Designing a minibinder for a Geoglobus biotin-containing subunit

A phenylalanine on the target's first strand stands out at this site, amid a sheet surface rich in valines. The target is the biotin-containing subunit of methylcrotonyl-CoA carboxylase from Geoglobus.

Target sequence: MKRFKVSVGGNVYYAEVEKISPALFKVKVDDNIIEVEVEEEKIKSAKLSHSPQVRTGAVEGGNKVVKAMLPGNVTKILVSEGESVSTGDVLLILEAMKMENEITAPANGKVKEIKVSEGQRVETGQVLVVLE

Starting binder, 66 residues: SDHALVRRATAPLPVEGEPFLVTIELLGGPPMTAYRMRRYMRAILRPMYPILRRRVRAARRRAANQ

In silico complex, binder last:
Amino acid sequence: MKRFKVSVGGNVYYAEVEKISPALFKVKVDDNIIEVEVEEEKIKSAKLSHSPQVRTGAVEGGNKVVKAMLPGNVTKILVSEGESVSTGDVLLILEAMKMENEITAPANGKVKEIKVSEGQRVETGQVLVVLE
Amino acid sequence: SDHALVRRATAPLPVEGEPFLVTIELLGGPPMTAYRMRRYMRAILRPMYPILRRRVRAARRRAANQ
């Protein structure tokens, strides 16, 4: 369990956070306990102590397609076509609701195609990057 | 760098108008990577967002009425 001081607008709050799983956190703020799901990011280290299943579901429809999770503007593209990436690497920045959202690689792969440009507006579900 | 060890992270809180900055600071224990710190920040701010947004709006209204 980790403790944090949260400062915003001259106010201070204290949070206690326990990571329950790669995608699940238990957060306590002001004596209220809330479980929070955060996007999965684990995979990168799955190969460290594997014993059996080297991979699973990797042969599906082939593509590792990276889509926008909400509408916004692409402000920066951080990778190039042909570049190798690892799970969790930031591919581009999507600005939505005045917040920068890091769009990360869901798996190891090579950037096959970047379907968007810096400054382009995108909608939820729009394909941004294709990995192979 | 996502690999830099940090004790603090700052991000804008998305509210109407100019973003309000939120800082979290790890209390105790060793510092963590900036990448992991951002995950903890998201975990903390997601449930707090509605409350923080309301409080920031209220604070801005008081400041504007000075």
């Amino acid at each position: 369990m980790k403790r944090f001081k949260v400062s915003v607008g001259g106010n201070v709050y204290y949070a206690e956070v326990e990571k329950i799983s790669p995608a699940l956190f238990k957060v306590k703020v002001d004596d209220n306990i809330i479980e929070v799901e955060v996007e999965e990011e684990k995979i990168k280290s799955a190969k460290l102590s594997h014993s059996p299943q080297v991979r699973t579901g990797a042969v599906e429809g082939g593509n590792k397609v990276v889509k926008a999770m909400l509408p916004g503007n692409v402000t920066k593209i951080l990778v190039s076509e042909g570049e190798s990436v690892s799970t969790g690497d930031v591919l581009l920045i999507l600005e939505a609701m005045k917040m920068e959202n890091e769009i990360t690689a869901p798996a190891n792969g090579k950037v096959k195609e970047i379907k968007v440009s810096e400054g382009q507006r995108v909608e939820t579900g729009q394909v941004l990057v294709v990995l192979e | 760098s996502d690999h830099a060890l940090v004790r603090r992270a700052t991000a804008p809180l998305p509210v109407e108008g100019e973003p309000f900055l939120v800082t979290i600071e790890l209390l105790g224990g060793p510092p963590m990577t900036a990448y992991r710190m951002r995950r903890y920040m998201r975990a903390i701010l997601r449930p707090m967002y509605p409350i923080l947004r309301r409080r920031v709006r209220a604070a801005r209204r008081r400041a504007a009425n000075q």

The starting binder pairs a strand with the target's sheet, through backbone hydrogen bonds to target Arg3, Lys5 and Ser7. Its helix lies across target Phe4, Tyr13 and Phe25. All structures here are computed, and every verdict on binding comes from a prediction rather than a measurement. Each mutant is compared with the working design, meaning the best so far.

1. Problem: Is the mutant with arginine 39 to histidine and arginine 55 to isoleucine a weaker or stronger partner for the target? Solution: Weaker, the prediction says, so both arginines stay. On the binder's helix, Arg39 hydrogen-bonds to the backbone of target Pro22 and Glu39 and rests against Phe25 and Glu41, whereas histidine makes no lasting contact. Binder Ile55 still touches target Tyr13 but cannot hydrogen-bond to it. Either loss could be responsible.

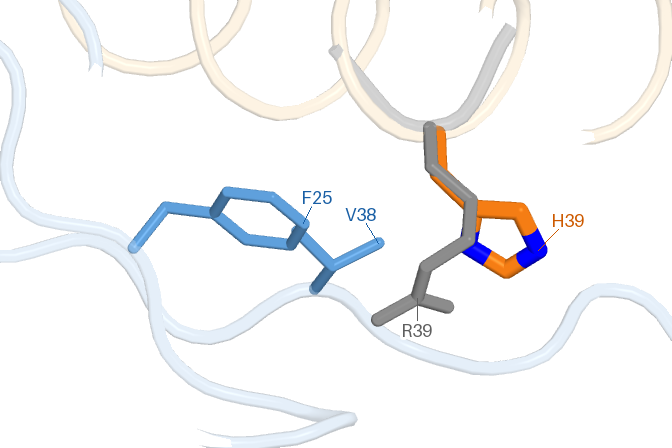
Arginine 39 to histidine near target Phe25 and Val38, with the old side chain gray, the new one orange and target residues blue. The close-ups each come from a single predicted structure, whose polar contacts are dashed; a bond that most other predictions lack is treated as absent in the text.

2. Problem: Is the valine 15 to lysine mutant predicted to be the better binder? Solution: No, it is predicted to be comparable, and it is set aside. Neither side chain engages the target from this spot on the binder's first strand, which may be why the added charge is tolerated.

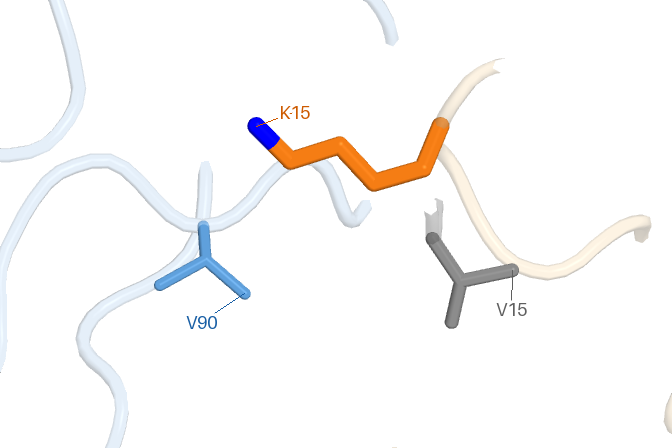
Valine 15 to lysine, with target Val90.

3. Problem: Does proline 50 to leucine improve binding? Solution: Yes, by a large predicted margin, and this becomes the working design. Neither residue holds onto the target, so direct contact does not explain the gain. The binder shifts, bringing its Pro19 against target Leu70 and Met97 and its Leu21 against target Met69, while giving up some helix contacts. Proline lacks the backbone hydrogen that helical bonding needs, so leucine plausibly steadies the helix.

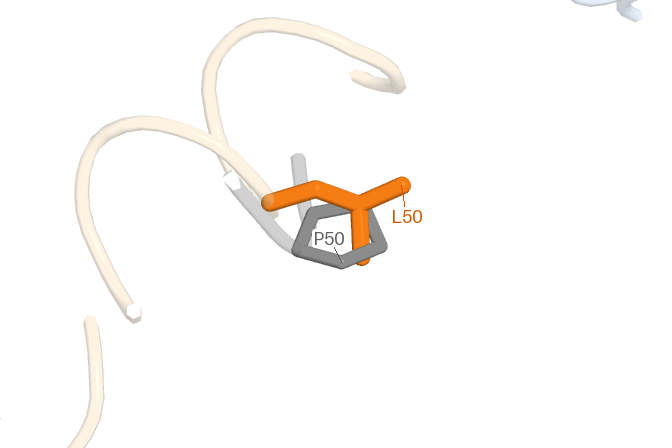
Proline 50 to leucine, with no target residue near enough to draw.

4. Problem: What, in short, does valine 22 to leucine do to binding? Solution: Predicted binding is essentially unaltered, and valine stays. On the binder's pairing strand, valine touches target Val8, and the longer leucine reaches Val6 too. The binder also moves, losing its contacts with target Met69, Leu70 and Met97, so gains and losses may cancel.

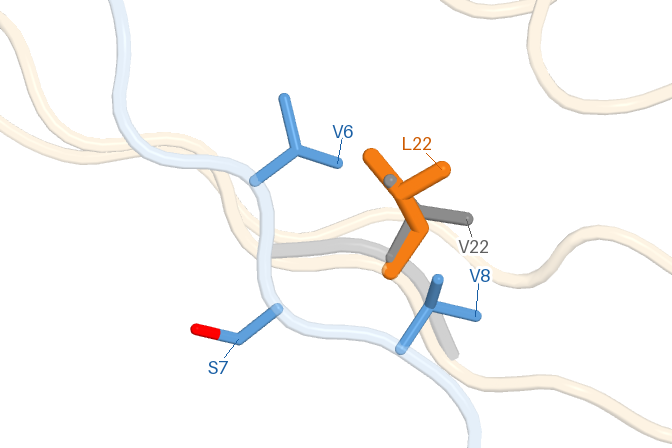
Valine 22 to leucine beside target Val6, Ser7 and Val8.

5. Problem: True or false: arginine 8 to serine with proline 47 to leucine would cost the binder some binding? Solution: False; it gains predicted binding, and both swaps enter the working design. Binder Arg8 only grazes the target, and serine makes no lasting contact. In the helix, Leu47 keeps proline's contacts with target Val27, Val29 and Ile34 and adds Lys28 and Asn32. As the binder resettles, its Met48 meets target Val29 and its Ile51 meets target Asn32. Leucine suits both a helix and this greasy patch, but this mutant alone cannot divide the credit.

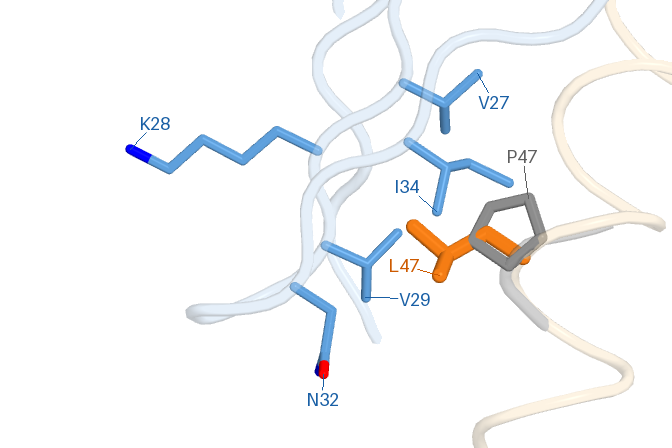
Proline 47 to leucine among target Val27, Lys28, Val29, Asn32 and Ile34.

6. Problem: Is the glutamate 25 to aspartate mutant a weaker or stronger partner? Solution: Neither, as modelled, so glutamate stays. This binder strand residue bonds to target Lys5 backbone to backbone, and the shorter acid preserves that bond.

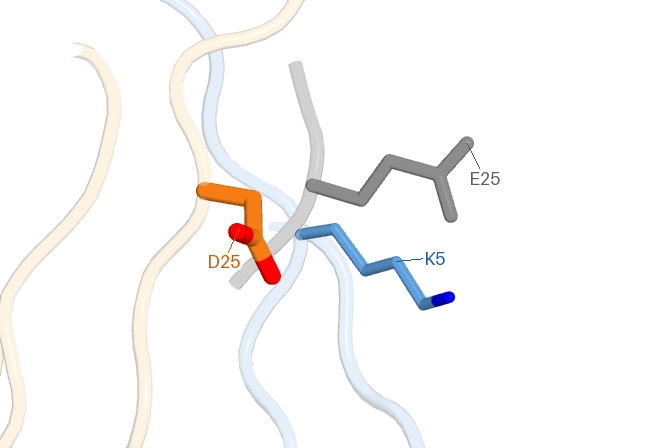
Glutamate 25 to aspartate beside target Lys5.

7. Problem: Is the leucine 52 to aspartate mutant predicted to be the better binder? Solution: No, it is predicted to be far worse and is dropped. Leu52 on the binder's helix leans on target Val8. Aspartate loses that contact, the binder shifts, and its Ile51 leaves target Tyr13. A short, charged side chain is probably a poor match for this hydrophobic spot.

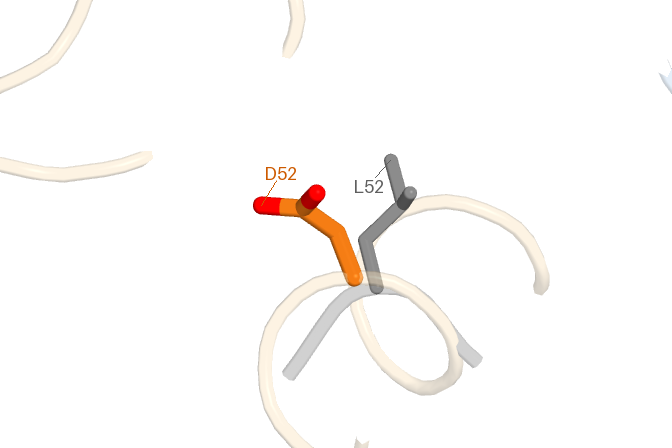
Leucine 52 to aspartate, with no target residue within drawing range.

8. Problem: Does threonine 33 to isoleucine improve binding? Solution: No, it makes predicted binding much worse, and threonine stays. From a binder loop, Thr33 only brushes target Leu78, Val79 and Ser80, while isoleucine has no stable contact. Farther away, binder Ile51 and Leu52 lose target Tyr13 and Val8 respectively, though other helix contacts form. The effect may be indirect, since the local contacts hardly explain its size.

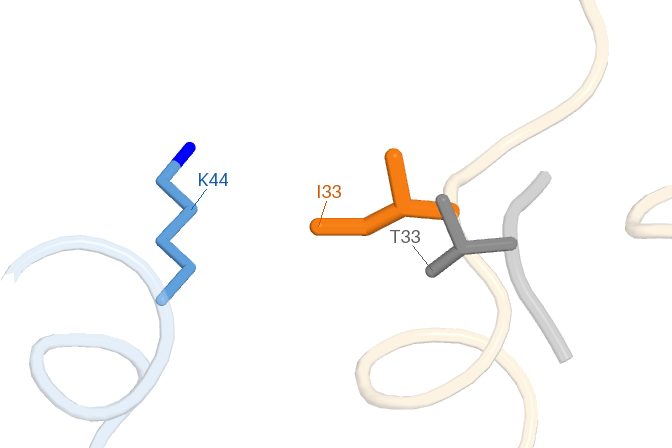
Threonine 33 to isoleucine, with target Lys44.

9. Problem: What is the binding consequence of leucine 47 to proline? Solution: Predicted binding is reduced, so leucine stays. Proline still touches target Val27, Val29 and Ile34, but not Lys28 or Asn32. The binder shifts, parting its Met48 from target Val29 and its Ile51 from target Asn32. Because binder Ser8 remains, this reversal isolates a benefit of Leu47, perhaps a more regular helix.

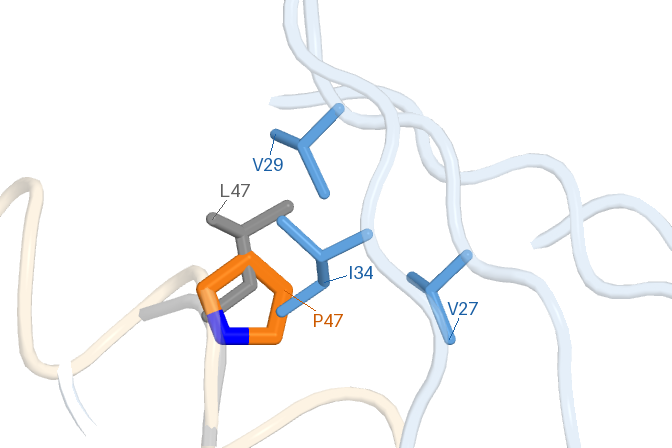
Leucine 47 to proline near target Val27, Val29 and Ile34.

10. Problem: True or false: phenylalanine 20 to threonine would cost the binder some binding? Solution: False; modelled binding is retained, though the swap is not adopted. Both side chains reach target Val8 from the pairing strand, suggesting that an aromatic ring is unnecessary here.

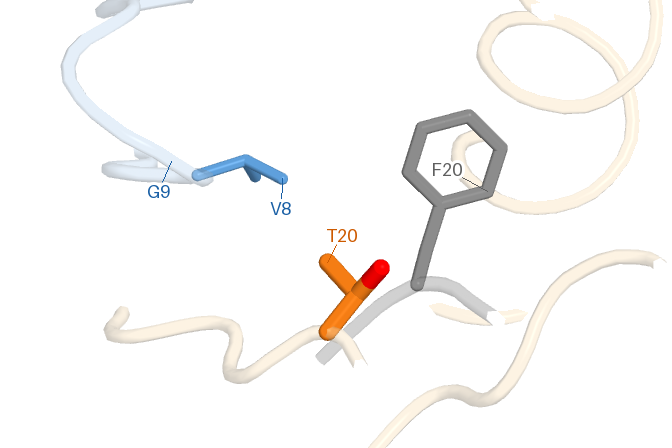
Phenylalanine 20 to threonine beside target Val8 and Gly9.

11. Problem: Is the mutant with glutamate 25 to glutamine and arginine 36 to lysine a weaker or stronger partner? Solution: Far weaker, by prediction, and it is discarded. Binder Gln25 keeps the backbone bond to target Lys5 but carries no negative charge. On the binder's helix, Arg36 forms a salt bridge with target Glu83 that lysine does not reproduce. Binder Leu52 also slips off target Val8. The broken bridge is a plausible cause, but neither swap is tested alone.

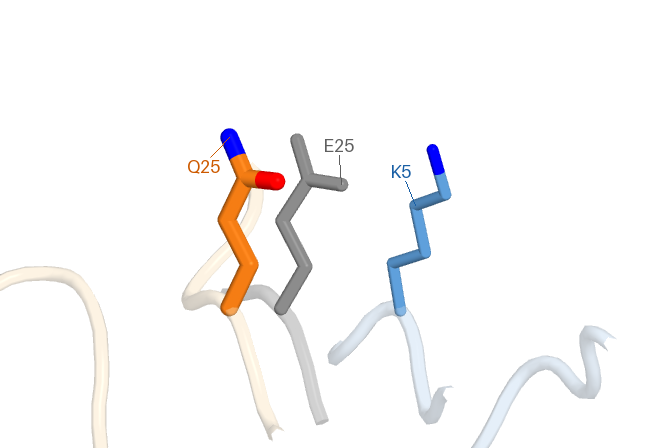
Glutamate 25 to glutamine beside target Lys5.

12. Problem: Is the mutant with leucine 5 to lysine and leucine 52 to asparagine predicted to be the better binder? Solution: No, it is predicted to be worse, and both leucines stay. The binder's loop position 5 loses only a faint touch on target Ser80. Its Asn52, like aspartate earlier, fails to hold target Val8. That fits a need for a hydrophobic side chain there, although either swap may contribute.

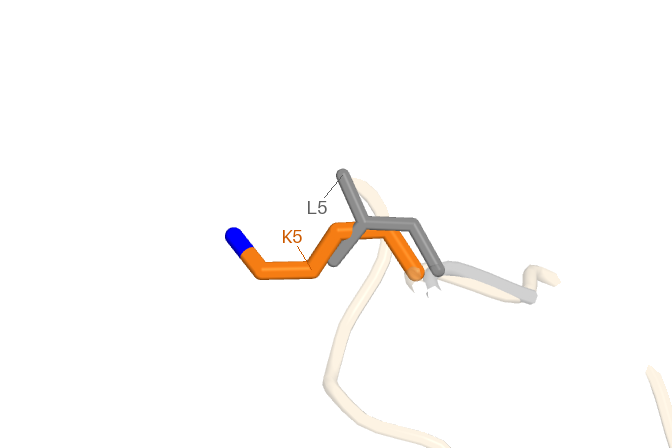
Leucine 5 to lysine, with no target residue close enough to show.

13. Problem: Does leucine 47 to threonine improve binding? Solution: No, it is computed to be roughly neutral, and leucine stays. Threonine keeps target Val27, Val29 and Ile34 and loses Lys28 and Asn32, just as proline does. Since only proline carries a penalty, its effect on the helix backbone is a likelier explanation than its shorter reach.

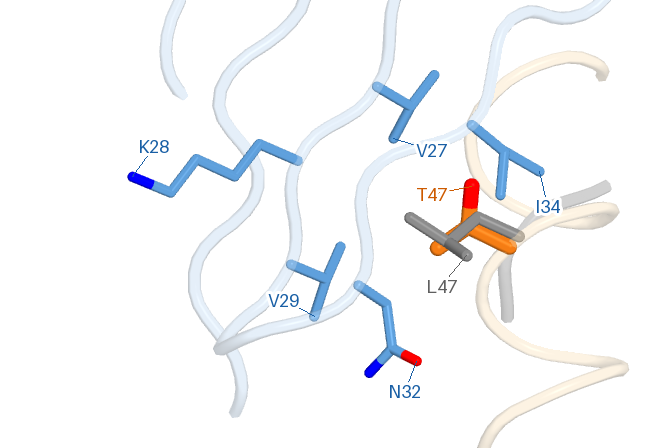
Leucine 47 to threonine among target Val27, Lys28, Val29, Asn32 and Ile34.

14. Problem: What, in sum, do alanine 4 to glutamate and arginine 39 to leucine do to binding? Solution: They reduce predicted binding, and neither is kept. The binder's loop position 4 has no lasting contact either way. Its Arg39, despite sitting near the like charge of target Lys19, hydrogen-bonds to the backbone of target Pro22 and Val38. Leucine cannot make those bonds and merely skims target Phe25, Val38 and Glu39. This is the more visible loss, though the swaps are not separated.

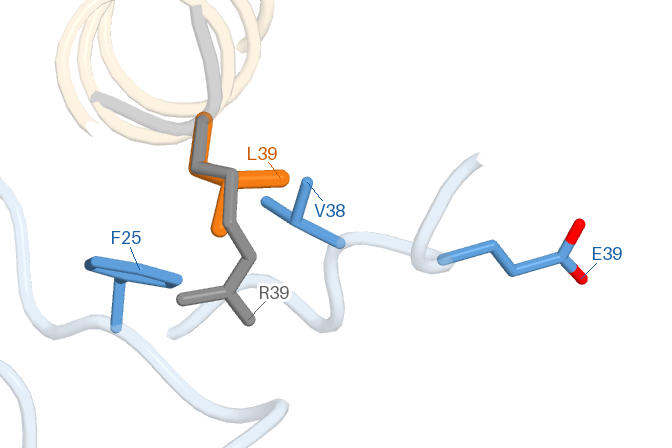
Arginine 39 to leucine near target Phe25, Val38 and Glu39.

15. Problem: True or false: arginine 39 to tyrosine with isoleucine 44 to methionine would cost the binder some binding? Solution: True; the predicted loss is large, and the working design stands. Binder Tyr39 lies against target Phe25 but lacks arginine's bonds to the target backbone. Along the helix, Met44 keeps target Phe4 and Ala15 while trading Val17 for Val6, and the binder shifts. Lost hydrogen bonds, altered packing or both may be to blame.

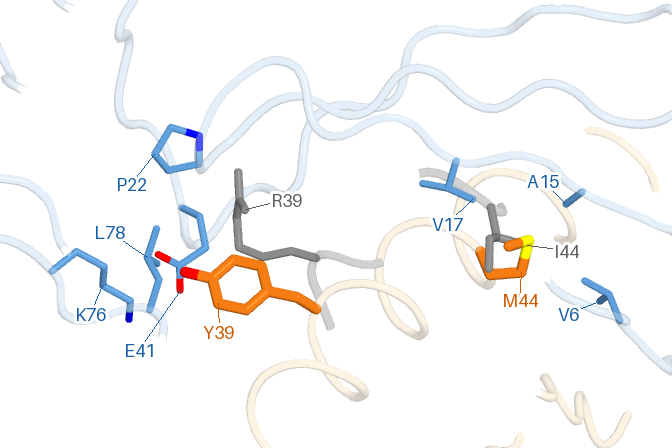
Arginine 39 to tyrosine and isoleucine 44 to methionine, with target residues including Val6, Ala15, Val17 and Pro22.

16. Problem: Is the isoleucine 44 to threonine mutant a weaker or stronger partner? Solution: Apparently neither, as predicted, so isoleucine stays. Binder Ile44 sits against target Phe4, Ala15 and Val17, while the smaller threonine only grazes Val6, Ala15, Val17 and Val27. New contacts may compensate: binder Tyr35 meets target Ile43, and binder Arg38 forms a salt bridge with target Glu41.

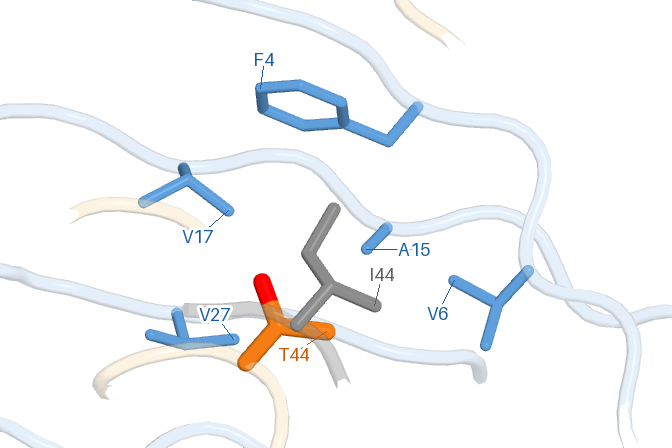
Isoleucine 44 to threonine among target Phe4, Val6, Ala15, Val17 and Val27.

The best design overall is mutant 5, which carries arginine 8 to serine, proline 47 to leucine and proline 50 to leucine. It is predicted to bind far better than the start, with a confidently modelled interface.

Final sequence: SDHALVRSATAPLPVEGEPFLVTIELLGGPPMTAYRMRRYMRAILRLMYLILRRRVRAARRRAANQ

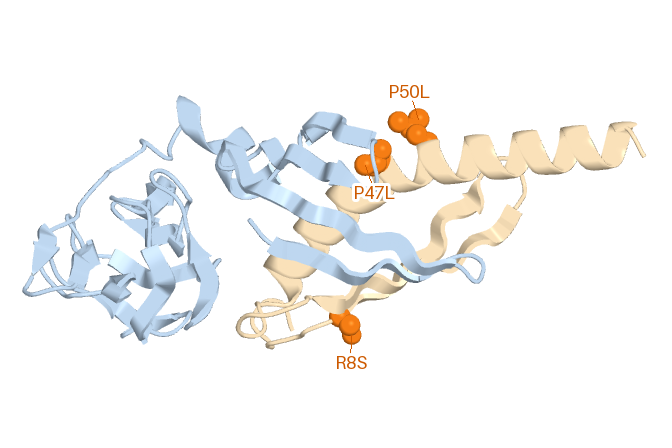
The whole final complex, with the target pale blue, the binder pale orange and side chains that differ from the start as orange spheres.

The predictions favor a binder that pairs a strand with the target's sheet and covers its face with a helix. Binder Thr23, Glu25 and Leu27 supply the backbone bonds. Binder Ile24, Leu26, Met37, Tyr40 and Ile44 gather around target Phe4, while binder Leu47, Met48 and Ile51 cover the patch around target Val29.

On the binder, the predictions also favor a hydrophobic side chain at 52, facing target Val8, and threonine over isoleucine at 33. Arginine seems preferable at 39, for bonding to the target backbone, and at 36, for reaching target Glu83, though that evidence comes from paired swaps. Threonine is tolerated singly at 20, 44 or 47. The clearest things to avoid are aspartate at 52 and helix prolines at 47 and 50.